Biochemist: The target is small ribosomal subunit protein uS5 from Alkaliphilus oremlandii.

Target sequence: MHNKRIDASQLELKEQVVDIKRVTKVVKGGRNFRFSALVIVGDENGYVGVGSGKAMEIPDAIRKGIEDAKKNLIHVPIVGTTVPHETIGIFGAGNVLIMPAKEGTGIIAGGPVRTVLELAGFKDVRAKSLGTNNAKNMVNAAINGLSQLKRAEEVAKLRGKSVEELLG

Starting binder: HLEATRARFINILQSIEAKLPPGLDIVRMIIHKFIKALRAAKTVKLLYTLMRYALKIVREELEAEGEEELAEEVEELLEEVEEEEANQ

Predicted complex (target, then binder):
């Protein structure tokens, strides 16, 4: 179920810049180029979002990226220290497999995807990028995969069953 | 520790700028933009992120301009920064 926009003002969000690129050169003496910043925010307790910002100054691009990420927050289920089940996220050429892991495993994931999982609050999870190495596609694919996660309680409710009936 | 890291990274970027041949104004502007961002950063983690991307982008622009020897020097600096970050 897709939720309404989440109110970021009630969360203790941490922020991490995961990509900076120079974008678009509109030549007027070489002065009109911009930077794009890709930012992930999360409370390490189930809320995570990704956003981007563009500006002529990098600090402004980062600030805009943080605000954009706050607008894109999702709430993901954490079961113990890990995801409730395996999922595959897709975004453009991005293709990210996210799998549960036993307590003590740690986060086994490549850089940008690792940041998403850390800020979401997972402690033990495995992820593998199966597609491109583009950071924007990878983090958005990871977010896409995480947005598909369902808790057992949510599945039971959708099917009109108790959790015990669903799990056996 | 934050201020020492900031000052060191800014000095490194200024040293690269000093080695640029004439006519690489785009690279100089990129360096200046990253120096401004380093001055504004509030965490060591952000300093390392900014520095990595500064060096990556500068290397790419130097390669595009045919400055292969300086681009290799920048690549070595990038590897050093990445190793430092991994070691905390």
């Amino acid at each position: 179920m897709h939720n309404k926009r989440i109110d970021a003002s009630q969360l203790e969000l941490k922020e991490q810049v995961v990509d900076i690129k120079r974008v678009t050169k509109v030549v007027k003496g070489g002065r009109n180029f911009r930077f794009s910043a890709l930012v992930i925010v999360g409370d390490e307790n189930g809320y995570v979002g990704v956003g981007s910002g563009k500006a002529m100054e990098i600090p402004d691009a980062i600030r805009k990226g943080i605000e954009d990420a706050k607008k894109n927050l999702i709430h993901v289920p954490i079961v113990g220290t890990t995801v409730p089940h395996e999922t595959i996220g897709i975004f453009g050429a991005g293709n990210v497999l996210i799998m549960p892991a036993k307590e003590g495993t740690g986060i086994i994931a490549g850089g940008p995807v690792r940041t998403v999982l850390e800020l979401a609050g997972f402690k033990d999870v495995r992820a593998k990028s199966l597609g491109t190495n583009n950071a924007k596609n990878m983090v958005n694919a990871a977010i896409n995969g995480l947005s598909q996660l369902k808790r057992a309680e949510e599945v039971a409710k959708l099917r009109g069953k108790s959790v015990e009936e669903l799990l056996g | 520790h934050l201020e020492a890291t900031r000052a060191r990274f800014i000095n490194i970027l200024q040293s690269i700028e000093a080695k640029l041949p004439p006519g690489l104004d785009i690279v100089r502007m990129i360096i200046h933009k990253f120096i401004k961002a380093l001055r504004a950063a509030k965490t060591v983690k952000l300093l390392y992120t900014l520095m990595r991307y500064a060096l990556k982008i500068v290397r790419e622009e130097l390669e595009a301009e045919g400055e292969e020897e300086l681009a290799e020097e920048v690549e070595e600096l990038l590897e050093e920064v990445e190793e430092e970050e991994a070691n905390q």

Structural biologist: Every structure and every effect on binding here comes from computation, with nothing measured at the bench.

Biochemist: The binder's Tyr53, in helix 3, lies against the target's Val18, Asp19 and Ile20, hydrogen bonding to Asp19 and the Val18 backbone. Does Y53K hurt or help binding?

Structural biologist: It is predicted to hurt badly, and the complex has no reliable pose. Lysine could pair with aspartate, but probably cannot replace a flat ring that both covers the strand and hydrogen bonds to it. The starting design remains the running best.

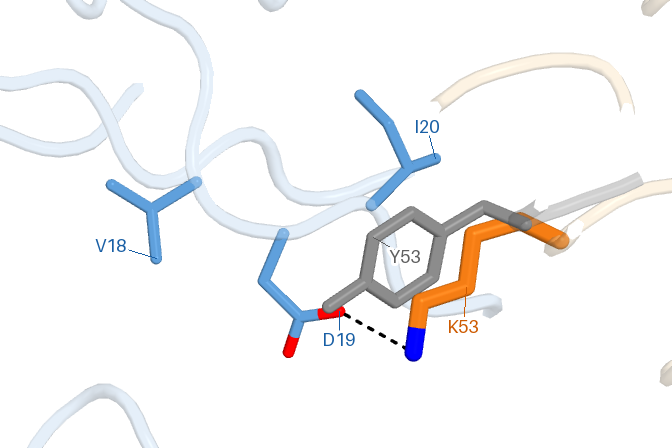
Y53K beside the target's Val18, Asp19 and Ile20, with the old side chain gray, the new one orange and target residues blue. Here and below, any dashes link polar atoms that lie close in one sampled model; the discussion ignores those that don't recur across predictions.

Biochemist: Ile30, in binder helix 2, touches the target's Arg22 and Phe33. Does I30D gain or lose affinity?

Structural biologist: It loses predicted affinity, so isoleucine stays. Aspartate forms a salt bridge with Arg22 but gives up Phe33, suggesting that the charge pair does not repay the lost hydrophobic packing.

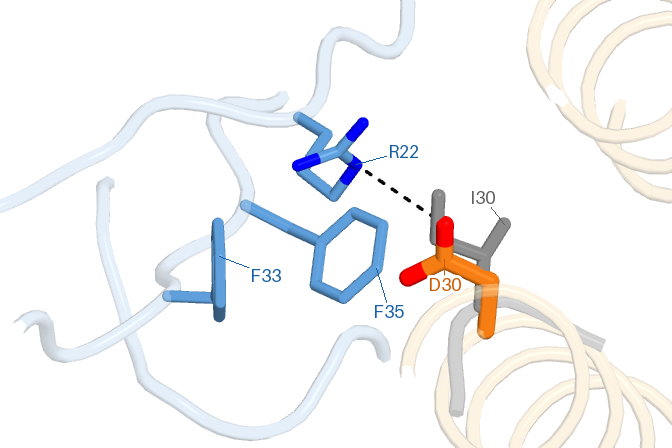
I30D with the target's Arg22, Phe33 and Phe35.

Biochemist: Leu46, in binder helix 3, rests on the target's Val17. Would binding be better or worse after L46A?

Structural biologist: Much worse, the model says, so leucine is retained. Alanine makes no stable target contact. The binder's Ile57 picks up the target's Ile20, but Tyr53 loses its hydrogen bond to Asp19. Leucine may help seat the whole helix along the strand.

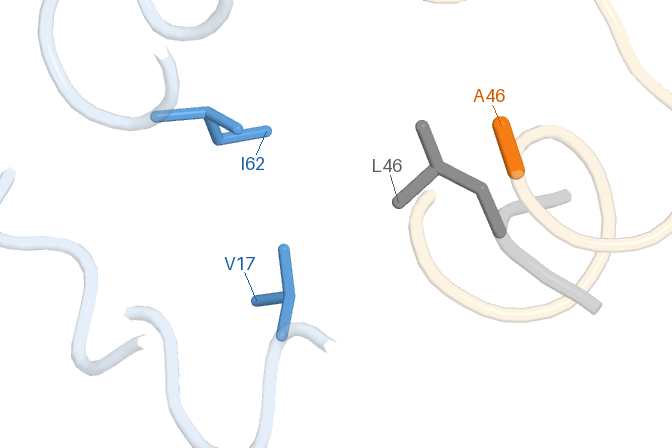
L46A with the target's Val17 and Ile62.

Biochemist: Should Y53W, replacing the binder's tyrosine on the target's Val18 to Ile20, go into affinity maturation?

Structural biologist: No; it is predicted to undermine binding severely. Tryptophan still covers Asp19 and Ile20, but the Val18 contact and both hydrogen bonds disappear. An aromatic ring alone seems insufficient; tyrosine's shape and hydroxyl probably both matter.

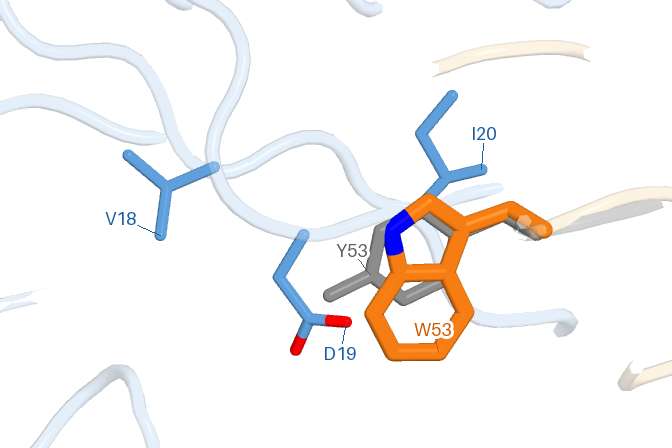
Y53W with the target's Val18, Asp19 and Ile20.

Biochemist: Ile57, in binder helix 3, only grazes the target's Ile20, Lys21 and Arg22. Does I57F hurt or help?

Structural biologist: It helps in the prediction and becomes the running best. Phenylalanine packs against all three and the target's Phe35, probably filling space that isoleucine leaves open. The binder's Glu60 gains a salt bridge to Arg22 and Glu61 packs against that arginine, although Phe34 loses touch with Ile20 and Phe35.

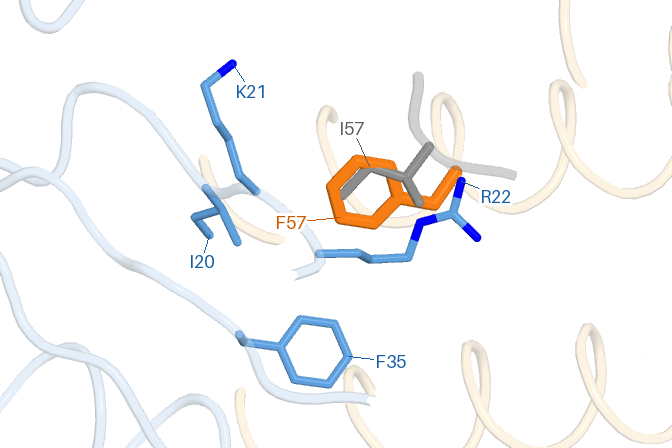
I57F with the target's Ile20, Lys21, Arg22 and Phe35.

Biochemist: Lys36, in binder helix 2, lies against the target's loop residue Glu57 and forms a salt bridge with it. Does K36T gain or lose affinity?

Structural biologist: Neither; predicted affinity is about the same, and the running best keeps lysine. Threonine only brushes Glu57 and Pro59. The bridge appears dispensable, perhaps because the binder's Lys33 also pairs with Glu57.

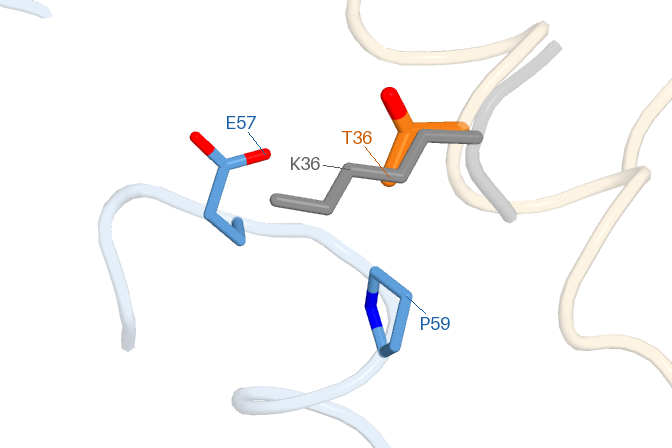
K36T with the target's Glu57 and Pro59.

Biochemist: In binder helix 2, Ile26 touches the target's Phe33, and Phe34 touches its Ile58. Better or worse after I26M with F34Y?

Structural biologist: Far worse by the prediction, so neither is kept. Met26 reaches Arg31 as well as Phe33, and Tyr34 still meets Ile58. However, the binder's Phe57 loses Ile20, Glu60 loses its bridge to Arg22, and Glu61 stops packing there. An extra hydroxyl in hydrophobic surroundings could disturb helix 3, but the two mutations cannot be separated.

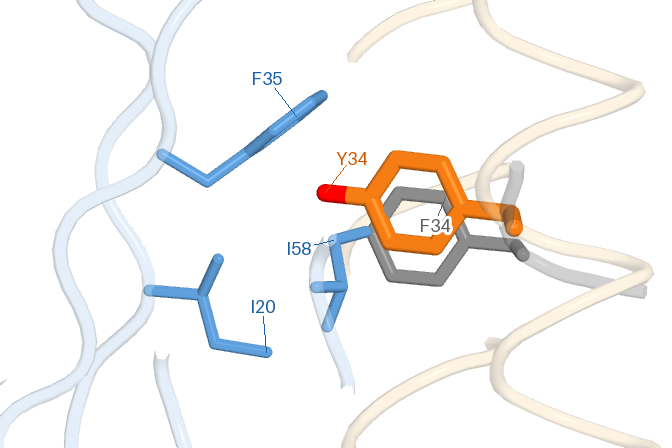
F34Y with the target's Ile20, Phe35 and Ile58.

Biochemist: The binder's Thr49, in helix 3, touches the target's Val17, while Tyr53 covers Asp19 and Ile20 and hydrogen bonds to Asp19. Should T49V with Y53N go forward?

Structural biologist: No; the pair is expected to weaken binding. Val49 barely reaches the strand, and Asn53 keeps only Ile20. The binder's Ile30 and Phe34 regain the target's Phe33 and Phe35, respectively, apparently without compensating. Losing tyrosine is a plausible cause, though valine may contribute.

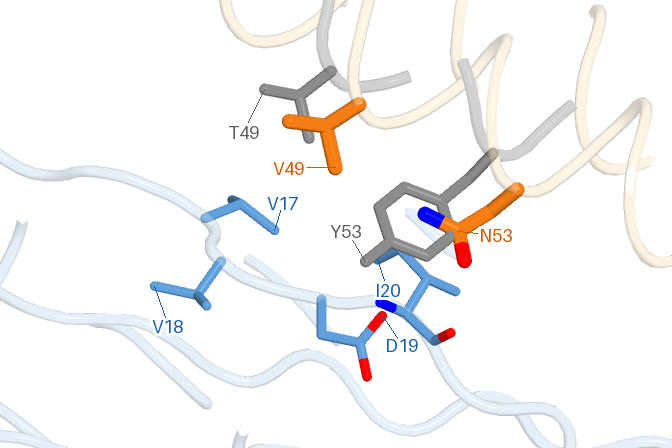
Y53N and T49V with the target's Val17, Val18, Asp19 and Ile20.

Biochemist: In binder helix 2, Met29 touches the target's Phe33, and Lys36 pairs with its Glu57. Does M29L with K36Y hurt or help?

Structural biologist: The pair is predicted to help, and both join Phe57 in the running best. Leu29 contacts Asn32 and Phe33, Tyr36 lies against Glu57 and Pro59, and the binder's Ile30 packs on Phe33 again. Rings often sit well on proline, so broader packing may outweigh the lost salt bridge, but neither mutation can take the credit alone.

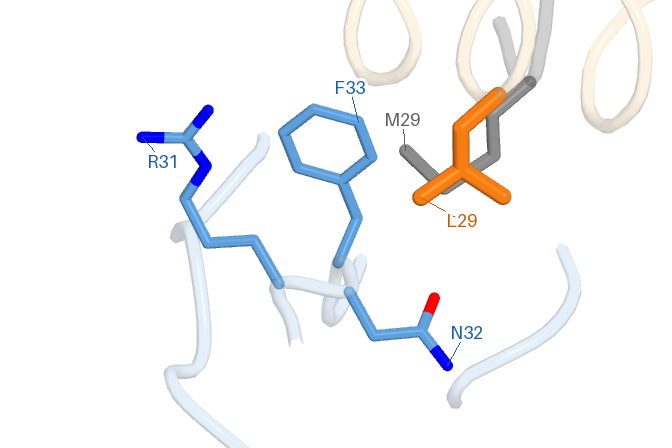
M29L with the target's Arg31, Asn32 and Phe33.

Biochemist: Leu50, in binder helix 3, just skims the target's Ile20 and Ile58. Does L50F gain or lose affinity?

Structural biologist: It loses affinity in the model, so leucine stays. Phenylalanine packs against both isoleucines and the target's Ile62, while the binder's Lys33 stops packing against Glu57. The contacts do not readily explain the decline; crowding is one possibility.

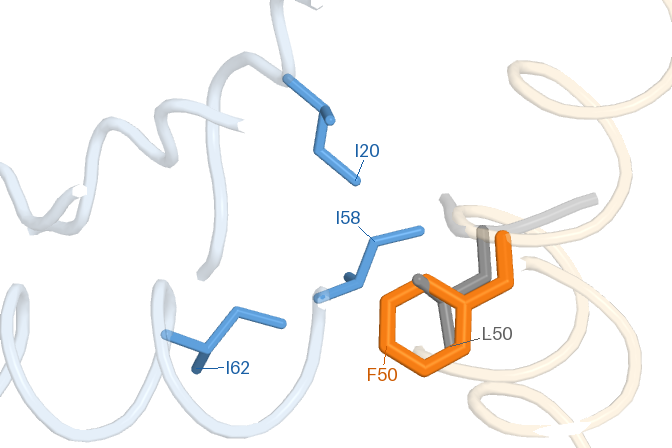
L50F with the target's Ile20, Ile58 and Ile62.

Biochemist: The binder's Ile30 touches the target's Phe33, and Glu61, in helix 3, packs and forms a salt bridge with its Arg22. Better or worse after I30V with E61Y?

Structural biologist: Predicted binding is much worse, and both are dropped. No trustworthy pose emerges, so the new contacts are unknown. Shortening a hydrophobic side chain and removing a charge partner could each be costly.

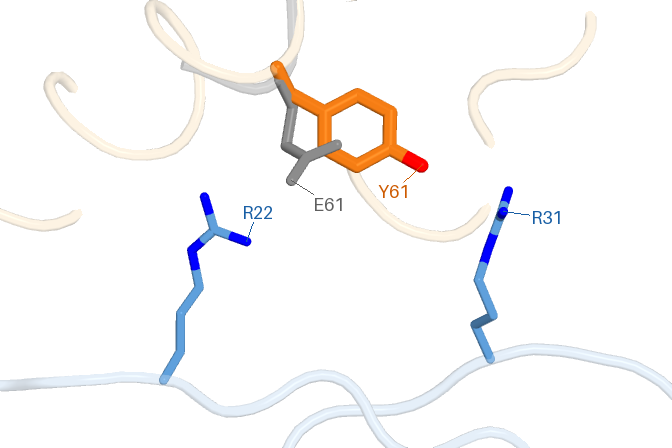
E61Y, with the variant overlaid on the earlier design's pose, beside the target's Arg22 and Arg31.

Biochemist: The binder's Phe34 rests on the target's Ile58, and Tyr36 on its Glu57 and Pro59. Should F34Q with Y36Q go forward?

Structural biologist: No; the model expects a large loss of binding. Gln34 only grazes Phe35 and Ile58, and Gln36 holds no steady contact. The binder's Leu29 and Lys33 also lose packing, despite new contacts from Lys45, Leu50 and Phe57. Since threonine is tolerated at 36 in an earlier design, I suspect the loss of Phe34 more, though this round cannot establish that.

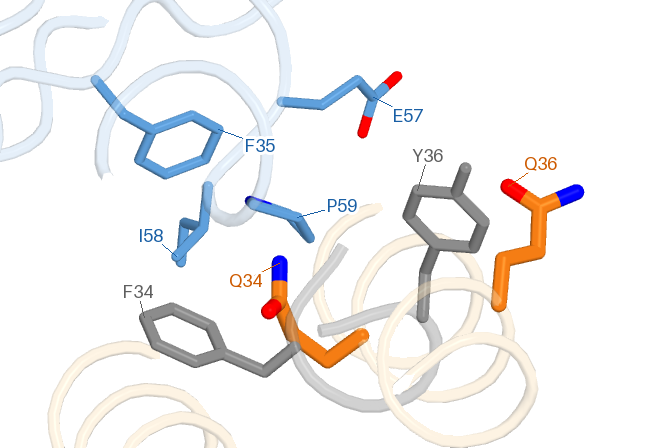
F34Q and Y36Q with the target's Phe35, Glu57, Ile58 and Pro59.

Biochemist: The binder's Leu29 contacts the target's Asn32 and Phe33, while Phe57 spans its Ile20, Lys21 and Arg22. Does L29I with F57N hurt or help?

Structural biologist: It hurts greatly in the prediction, so neither is adopted. Ile29 keeps only Phe33, Asn57 scarcely reaches Arg22, and the binder's Glu60 loses its salt bridge. That fits a need for a large ring at 57, although Ile29 may share the blame.

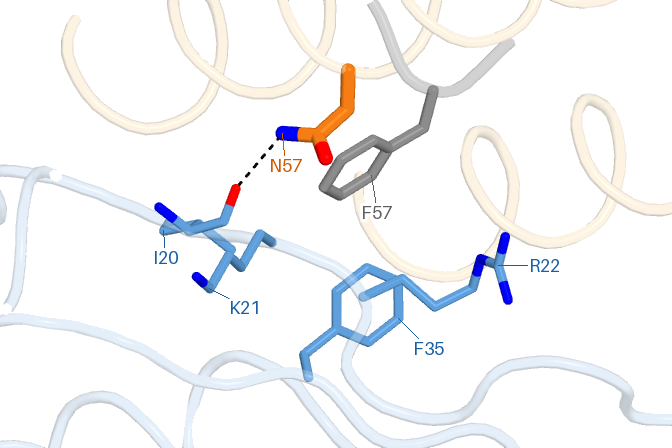
F57N with the target's Ile20, Lys21, Arg22 and Phe35.

Biochemist: Ala40, in binder helix 2, touches the target's Pro59, and Leu50 lightly meets its Ile20 and Ile58. Does A40K with L50Y gain or lose affinity?

Structural biologist: It loses computed affinity, leaving the running best unchanged. Lys40 still touches Pro59, and Tyr50 packs against Ile20, Ile58 and Ile62. As with phenylalanine, a ring at 50 adds contacts without benefit, perhaps through excess bulk. Lysine's own effect is unresolved.

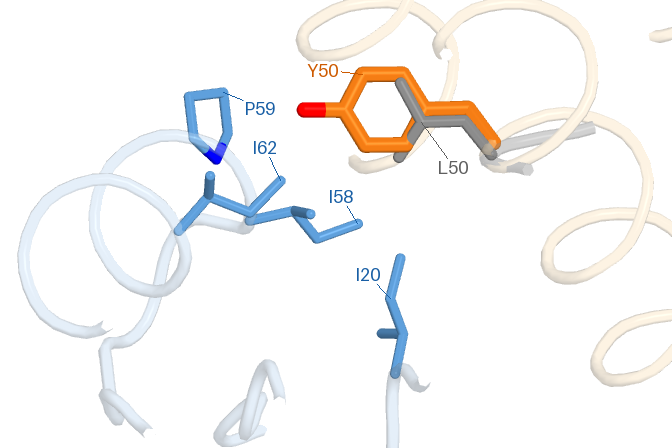
L50Y with the target's Ile20, Ile58, Pro59 and Ile62.

Biochemist: At opposite ends of binder helix 3, Lys45 touches the target's Gln16 and Glu61 pairs with its Arg22. Better or worse after K45A with E61G?

Structural biologist: Much worse, according to the model, so both are discarded. Neither new residue keeps a stable target contact. The binder's Phe57 gains the target's Phe35, but Leu29 loses Asn32 and Glu60 loses its bridge too. Leaving Arg22 without either acidic partner may be costly, and glycine can destabilize a helix, though Ala45 could also matter.

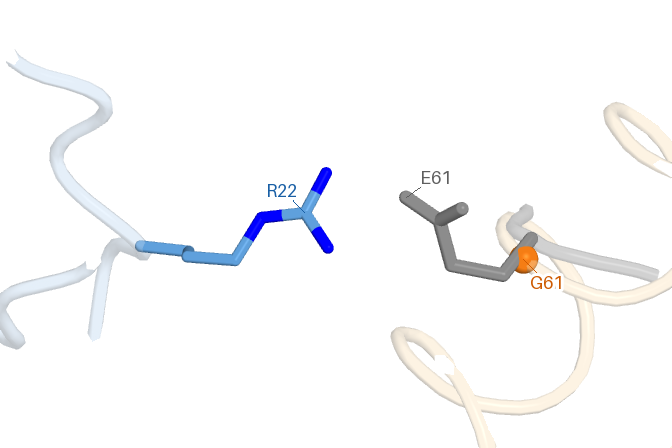
E61G with the target's Arg22.

Biochemist: The binder's Tyr53 still covers the target's Asp19 and Ile20 and hydrogen bonds to Asp19. Should Y53R go forward?

Structural biologist: No; it is predicted to damage binding heavily, with no dependable pose. As with lysine, a positive charge near Asp19 seems a poor substitute for tyrosine's combination of packing and hydrogen bonding.

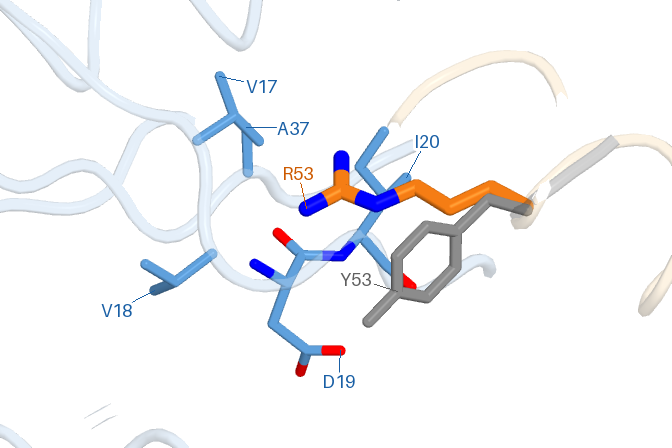
Y53R, with the variant overlaid on the earlier design's pose, beside the target's Val17, Val18, Asp19, Ile20 and Ala37.

Biochemist: Which design is best overall?

Structural biologist: The one carrying M29L, K36Y and I57F. Its predicted binding is far better than the starting design's, and its interface is modelled with confidence.

Final binder: HLEATRARFINILQSIEAKLPPGLDIVRLIIHKFIYALRAAKTVKLLYTLMRYALKFVREELEAEGEEELAEEVEELLEEVEEEEANQ

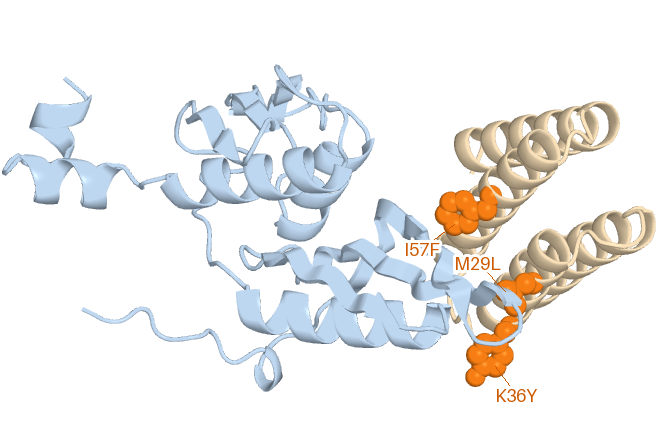
The whole final complex, with the target pale blue, the binder pale orange and side chains that differ from the start as orange spheres.

Biochemist: What does this target want from a binder?

Structural biologist: Along the target's Gln16 to Arg22 strand, the predictions favor a helix with leucine at 46 against Val17, tyrosine at 53 on Asp19 and Ile20, and phenylalanine at 57 across Ile20 to Arg22. They also appear to favor glutamates at 60 and 61 facing Arg22, though neither is changed alone.

On binder helix 2, they favor hydrophobic residues around the target's Phe33, notably Ile30, and seemingly Phe34 against its Ile58. Leu29 and Tyr36 are favored as a pair. The binder's Lys33 keeps a salt bridge to the target's Glu57, while a second from position 36 looks unnecessary.

The predictions argue against replacing the binder's Tyr53, trimming Leu46 to alanine, putting aspartate at 30 or fitting a ring at 50. An added salt bridge or extra contacts do not by themselves improve predicted binding.